Engineer: The target is a response regulator from Gammaproteobacteria: MSEEASKTRPECVLVVEDNEHAAYLLRTLLEHAGYVVSVSPDGRDALAKLASMEPVDLVLLDLMLPYVSGYQVLIEARQNPKWQHVPIIVVTARTLEMDAVRALQTGANDFVRKPFMPEELMARVRRAIDLGRRRSAA

The starting minibinder is: SIEKLLRHVANFFVTQIRAEIRERGADGSFDPREVIEEYMEKFRDNVRDVLKALGIPEEEIEEYLEQAEEIAERLLAQ

Structure prediction before any mutation:
């Protein structure tokens, strides 16, 4: 397998986040790391993208979204044949222990509390994408 | 620009600080200043880590940290 990342297509991340400041930070970090980033500012936009876009390599998903909750976005992604295996990391400010359990039981691959540590988040993003590719290659 | 990024990170953290104070303060047993001090320490560390992740030279980081702290303190005073 070629390790030459510059020869492969850029990996894509969908950020579902209604807070403009959090979205800006996430986009800046991800773009600096070489990802192509799409942002959905609410759950309705996220659902529209699930219906209309080709799947991305990873979704970063806030649970607390206007109009359509992040839990519903997660459920819809897991029920969509095109998106059901796309890694989803939940990144959210509300962190009762039960929120993490529920997110993981609903199909999230990982759960990260805001405010997040940039190096930790980027490592989790890289790991989730790599694990997803290994499963697809198997 | 870095200045724009610092404003966004500061706003992100101040929003979290206010949410945490609201949540803890509901029972009346917690001093809001303890939350602010705790999160400002986390904020400083987070800004440093963001700047490092973006490749900002170490010698410039401290100047940017001072700017970020000023922004956050201003936001908290509102």
């Amino acid at each position: 397998m070629s390790e030459e990342a510059s020869k492969t297509r850029p990996e894509c991340v969908l950020v579902v986040e209604d807070n403009e400041h959090a979205a800006y930070l996430l986009r800046t970090l991800l773009e600096h790391a070489g990802y192509v980033v799409s942002v959905s500012p609410d759950g309705r936009d996220a659902l529209a993208k699930l219906a209309s876009m080709e799947p991305v390599d990873l979704v970063l998903l806030d649970l607390m979204l206007p109009y359509v909750s992040g839990y519903q976005v997660l459920i819809e992604a897991r029920q969509n044949p095109k998106w059901q295996h796309v890694p989803i990391i939940v990144v959210t400010a509300r962190t009762l222990e039960m929120d993490a359990v529920r997110a993981l039981q609903t199909g999230a691959n990982d759960f990260v509390r805001k405010p997040f540590m940039p190096e930790e988040l980027m490592a989790r993003v890289r790991r989730a994408i790599d694990l997803g590719r290994r499963r697809s290659a198997a | 620009s870095i200045e724009k990024l610092l404003r966004h990170v500061a706003n992100f953290f101040v929003t979290q600080i206010r949410a945490e104070i609201r949540e803890r303060g509901a029972d009346g047993s917690f001093d809001p200043r303890e939350v602010i001090e705790e999160y400002m320490e986390k904020f400083r560390d987070n800004v440093r880590d963001v700047l490092k992740a973006l490749g900002i030279p170490e010698e410039e980081i401290e100047e940017y940290l001072e700017q970020a702290e000023e922004i956050a303190e201003r936001l908290l005073a509102q």

Where do they meet?

Analyst: Binder helix 1 lies along the target's H21, Y24 and L25, with its F12 reaching across to K114, P115 and F116. Helix 2 covers the target's P118, T28 and H32. All structures and outcomes here are computational predictions, judged at the interface, rather than measurements. Each variant is compared with the reference, the best design so far.

Engineer: Does mutating the binder with N11K and L54K leave predicted binding unchanged?

Analyst: Yes, essentially, so the reference stays. K11 rests on the target's H21 as asparagine does. K54 gives up leucine's packing against target T28 and H32, only grazing Y24 and T28. Binder K42 gains a hydrogen bond to the target's P115 backbone, which may compensate.

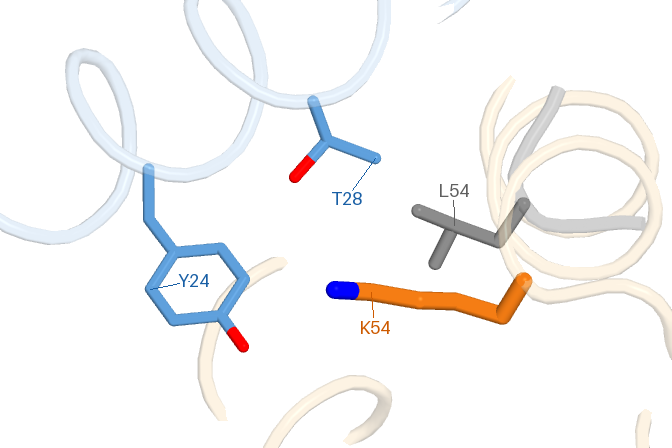
L54K near target Y24 and T28, with the old binder overlaid on the new pose; the old side chain is gray, the new orange and target residues blue. Here and below, any dashes link polar atoms that lie close in one sampled model; the text counts only contacts that most of the models share.

Engineer: Would K4L with L54A be a step backward?

Analyst: Yes, predicted binding worsens sharply. L4 still meets the target's Y24, but A54 loses T28 and scarcely reaches H32. Alanine may be too short here, though K4L could share the blame.

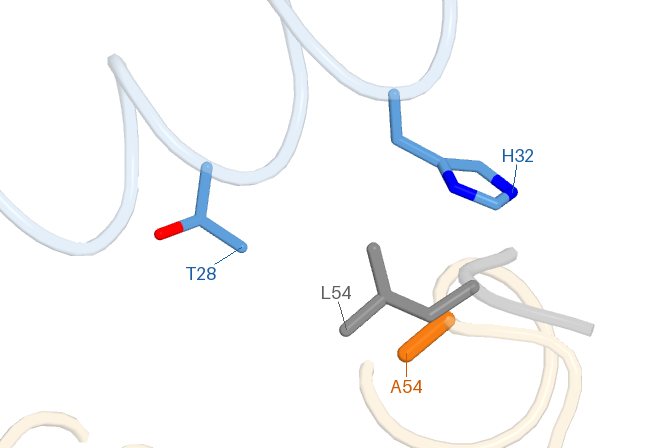
L54A beside target T28 and H32.

Engineer: Do L5F and H8W impair binding?

Analyst: Yes, severely in the prediction, which yields no reliable pose. In the reference both residues lie against the target's Y24, and H8 hydrogen-bonds to its H21. Larger rings may not fit there.

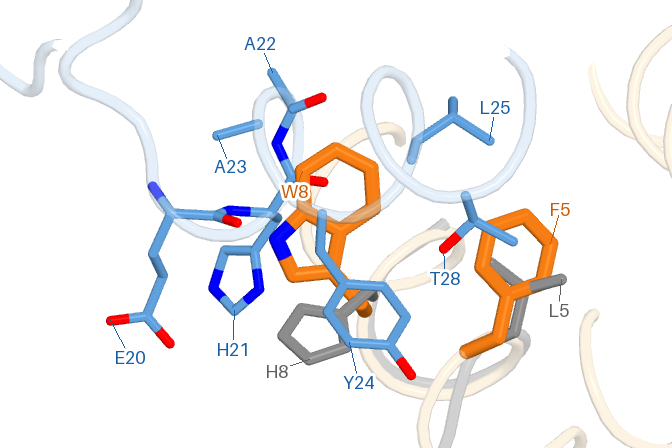
H8W and L5F, overlaid on the earlier pose, near target H21, Y24 and L25.

Engineer: Do H8F and E20D leave binding unchanged?

Analyst: No, predicted binding falls steeply, and the placement is again uncertain. Phenylalanine cannot make histidine's hydrogen bond to target H21, and the shorter aspartate might miss the salt bridge from binder E20 to target R113.

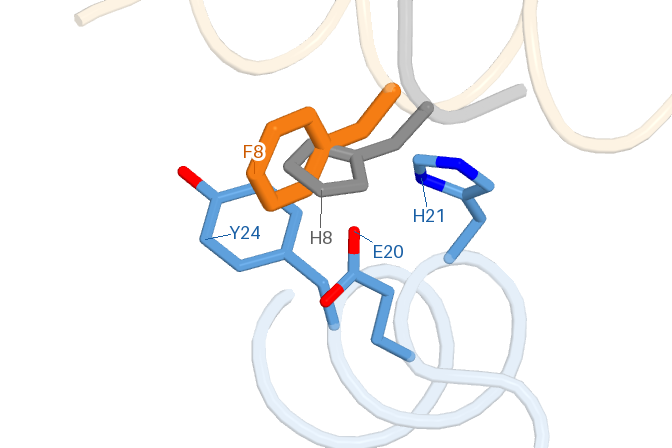
H8F with the target's E20, H21 and Y24.

Engineer: Would L5W with F13N set the binder back?

Analyst: Yes, far back, with no trustworthy pose predicted. Tryptophan may crowd the target's Y24 where leucine fits, while asparagine removes the ring that rests on target P115.

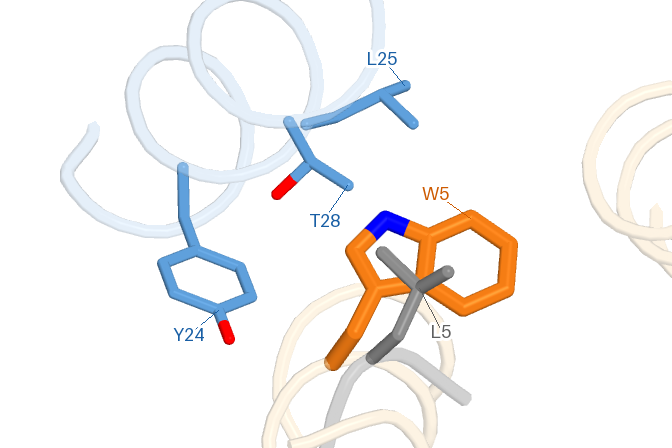
L5W near target Y24, L25 and T28.

Engineer: Do N11H and F12K impair binding?

Analyst: Yes, modelled binding is impaired. H11 keeps the contact with target H21. F12, however, spans the target's A22, L25, K114, P115 and F116, whereas lysine reaches only H21 and A22. Binder N46 also loses its hydrogen bond to the target's F116 backbone. A charged chain probably suits this largely nonpolar patch poorly.

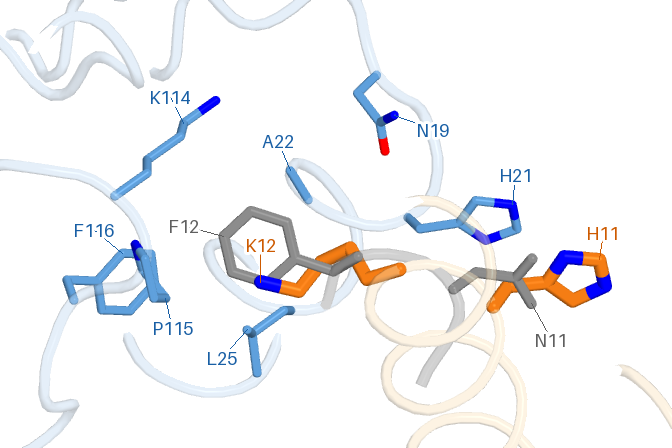
F12K and N11H near target H21, A22, L25 and F116.

Engineer: Do E20L and E23A leave binding unchanged?

Analyst: Yes, about unchanged in the model, so neither is kept. The salt bridge to target R113 disappears, suggesting it is dispensable, and binder position 23 has no stable contact before or after.

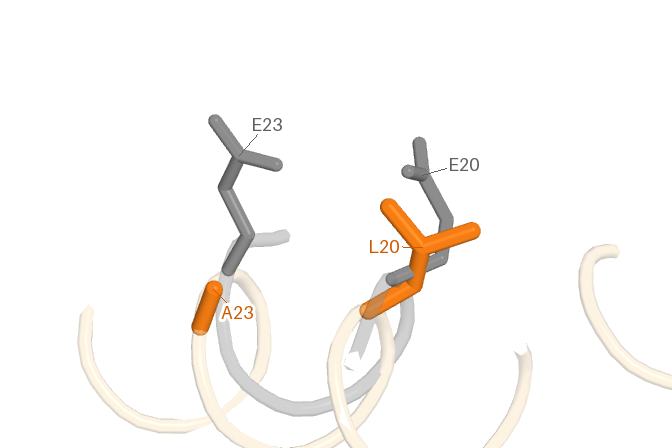
E20L and E23A, with the old binder overlaid on the new pose and no target residue close enough to draw.

Engineer: Would A19Y with D49A be a step backward?

Analyst: No, a predicted step forward, and this variant becomes the reference. Binder position 19 makes no lasting contact either way, and A49 sits on the target's P118 as aspartate does. Removing a charge beside a nonpolar proline may help, but the contacts don't explain the gain.

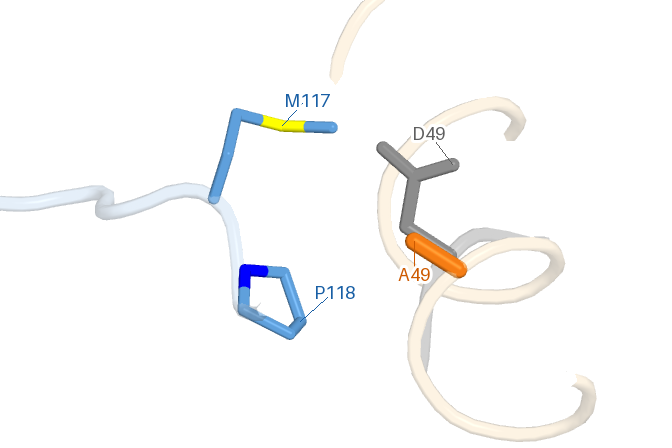
D49A beside target M117 and P118.

Engineer: Do N11Q and A53S impair binding?

Analyst: No, predicted binding is left intact, and the reference stands. Q11 still leans on the target's H21. Where A53 skims target L29 and H32, S53 hydrogen-bonds to H32 through its backbone, without evident benefit.

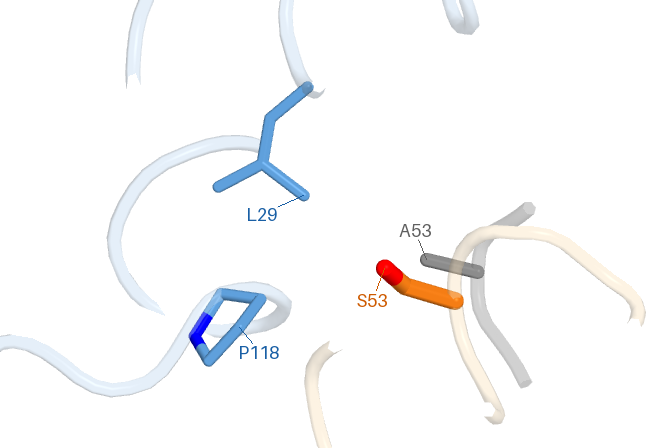
A53S near target L29 and P118.

Engineer: Do Y19T and N46M leave binding unchanged?

Analyst: Yes, roughly the same by prediction, so neither is adopted. Position 19 still lacks a steady partner. M46 replaces a hydrogen bond to the target's F116 backbone with packing against that residue, perhaps an even trade.

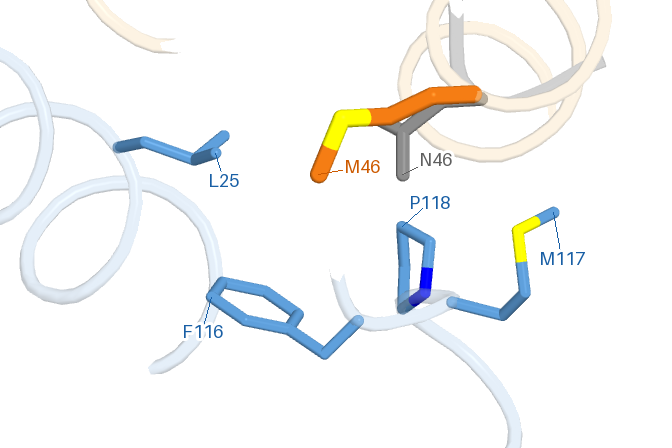
N46M among target L25, F116, M117 and P118.

Engineer: Would K4F with Y39I be a step backward?

Analyst: Yes, computed binding worsens. F4 lies against the target's Y24 as lysine does, and I39 loses only tyrosine's faint touch on target R94. Such small contact changes leave the decline unexplained.

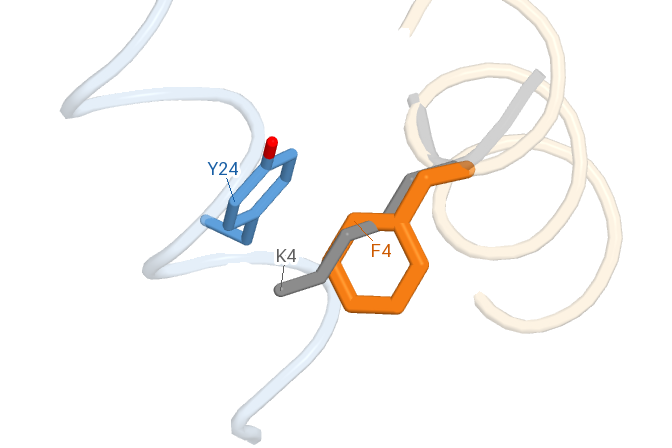
K4F beside target Y24.

Engineer: Do K4T and T15D impair binding?

Analyst: No, they improve predicted binding, and both enter the reference. T4 keeps the contact with target Y24. D15 accepts a hydrogen bond from the target's N19, where threonine has no regular partner. That bond is a plausible cause, though neither mutation is tested alone.

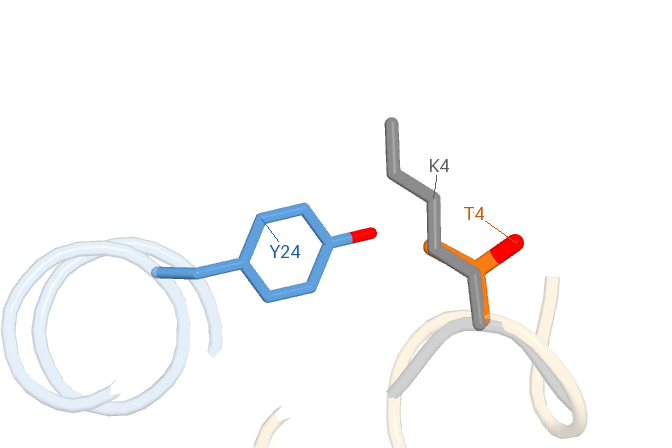
K4T beside target Y24.

Engineer: Do H8V and F12Y leave binding unchanged?

Analyst: No, predicted binding goes down. V8 still touches the target's H21 and Y24 but cannot make histidine's hydrogen bond. Y12 keeps most of phenylalanine's contacts, while binder L5 slips off target Y24 and T28. The missing bond may matter, as may the added hydroxyl in a nonpolar patch.

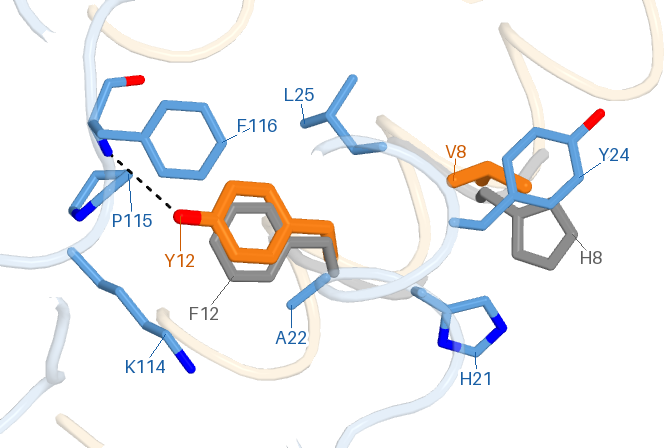
F12Y and H8V near target H21, Y24, L25 and F116.

Engineer: Would Y19D with V50E set the binder back?

Analyst: Yes, modelled binding worsens greatly. In the current reference Y19 reaches the target's M64 and A93, and aspartate loses both. Valine nestles against target L25 and P118, while glutamate exchanges L25 for L29. Placing a charge among these nonpolar residues is probably costly.

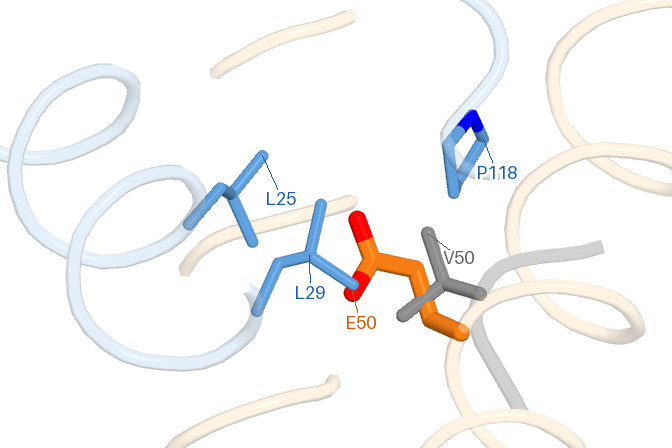
V50E among target L25, L29 and P118.

Engineer: Do Y39L and L54K impair binding?

Analyst: No, predicted binding holds about level, and the reference stays. L39 takes over tyrosine's contact with target P115. K54 loses target H32 and only brushes T28, and binder V9 and V50 leave target L25. New links from binder K42 to the target's P115 backbone and binder E20 to target R113 may offset this.

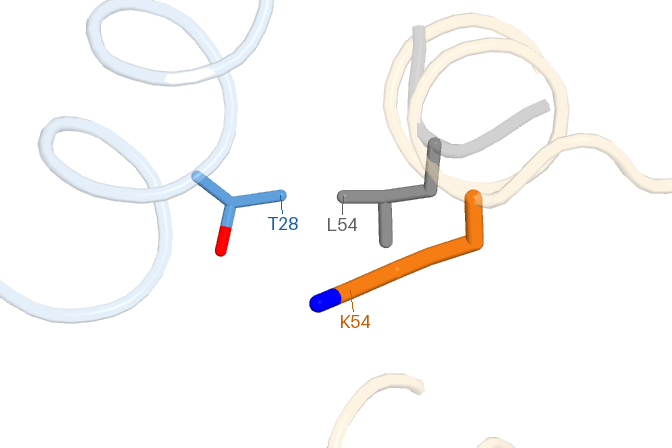
L54K near target T28, with the old binder overlaid on the new pose.

Engineer: Do Q16M and G55D leave binding unchanged?

Analyst: No, predicted binding goes up, making this the reference. M16 keeps glutamine's contact with target K114 and adds P115, although binder F12 and Y39 let go of that proline. D55, in a loop, hydrogen-bonds to the target's H32, which glycine does not engage. Either the nonpolar packing or the polar bond could contribute.

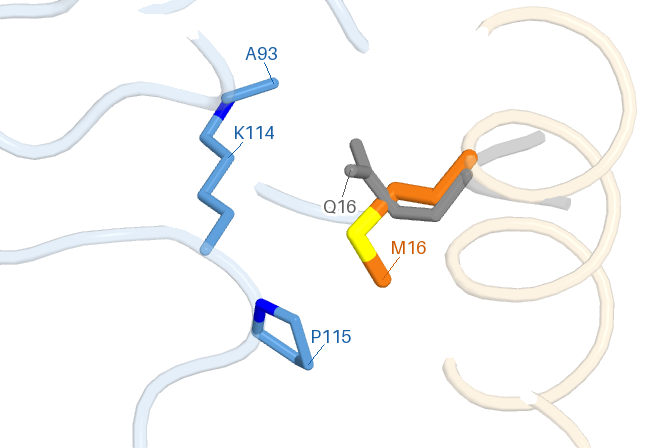
Q16M near target A93, K114 and P115.

Engineer: Would N11Q with E69A be a step backward?

Analyst: No, the prediction is more like standing still, so neither is kept. Q11 preserves the contact with target H21, and position 69, on binder helix 3, has no steady target contact with either side chain.

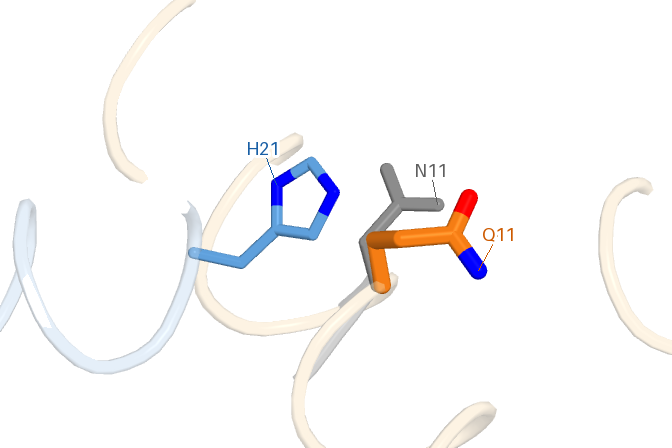
N11Q beside target H21.

Engineer: Which design comes out best?

Analyst: The one carrying K4T, T15D, Q16M, A19Y, D49A and G55D. It is predicted to bind far better than the start, with a confidently modelled interface. Its sequence is: SIETLLRHVANFFVDMIRYEIRERGADGSFDPREVIEEYMEKFRDNVRAVLKALDIPEEEIEEYLEQAEEIAERLLAQ

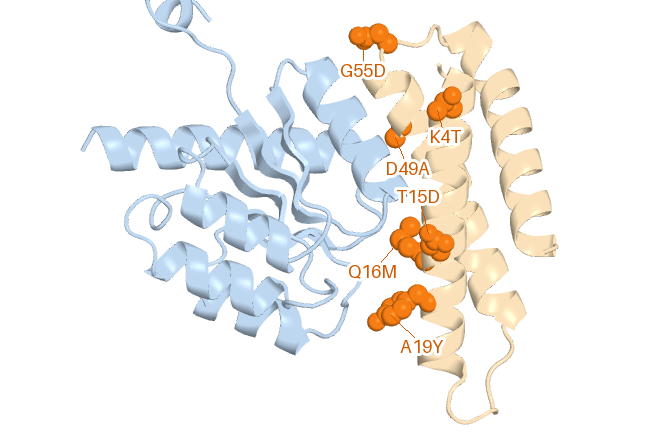
The final complex, with the target pale blue, the binder pale orange and side chains that differ from the start as orange spheres.

Engineer: What does this target want from a binder?

Analyst: The predictions favor a nonpolar center with hydrogen bonds around it. On the binder, that means F12 against the target's A22, L25, K114 and F116, with L5, V9 and V50 also covering L25. Binder F13 and M16 cover target P115, and A49 and V50 meet P118. Around them, binder H8 bonds to target H21, D15 to N19, and D55 to H32.

The predictions tolerate several side chains at binder position 11, methionine at 46, lysine at 54 and loss of the salt bridge from position 20. They disfavor variants with large rings at 5, a replacement for H8 or F12, a charge at 50, or alanine at 54. Because the mutations all come in pairs, each preference for a single position remains an inference.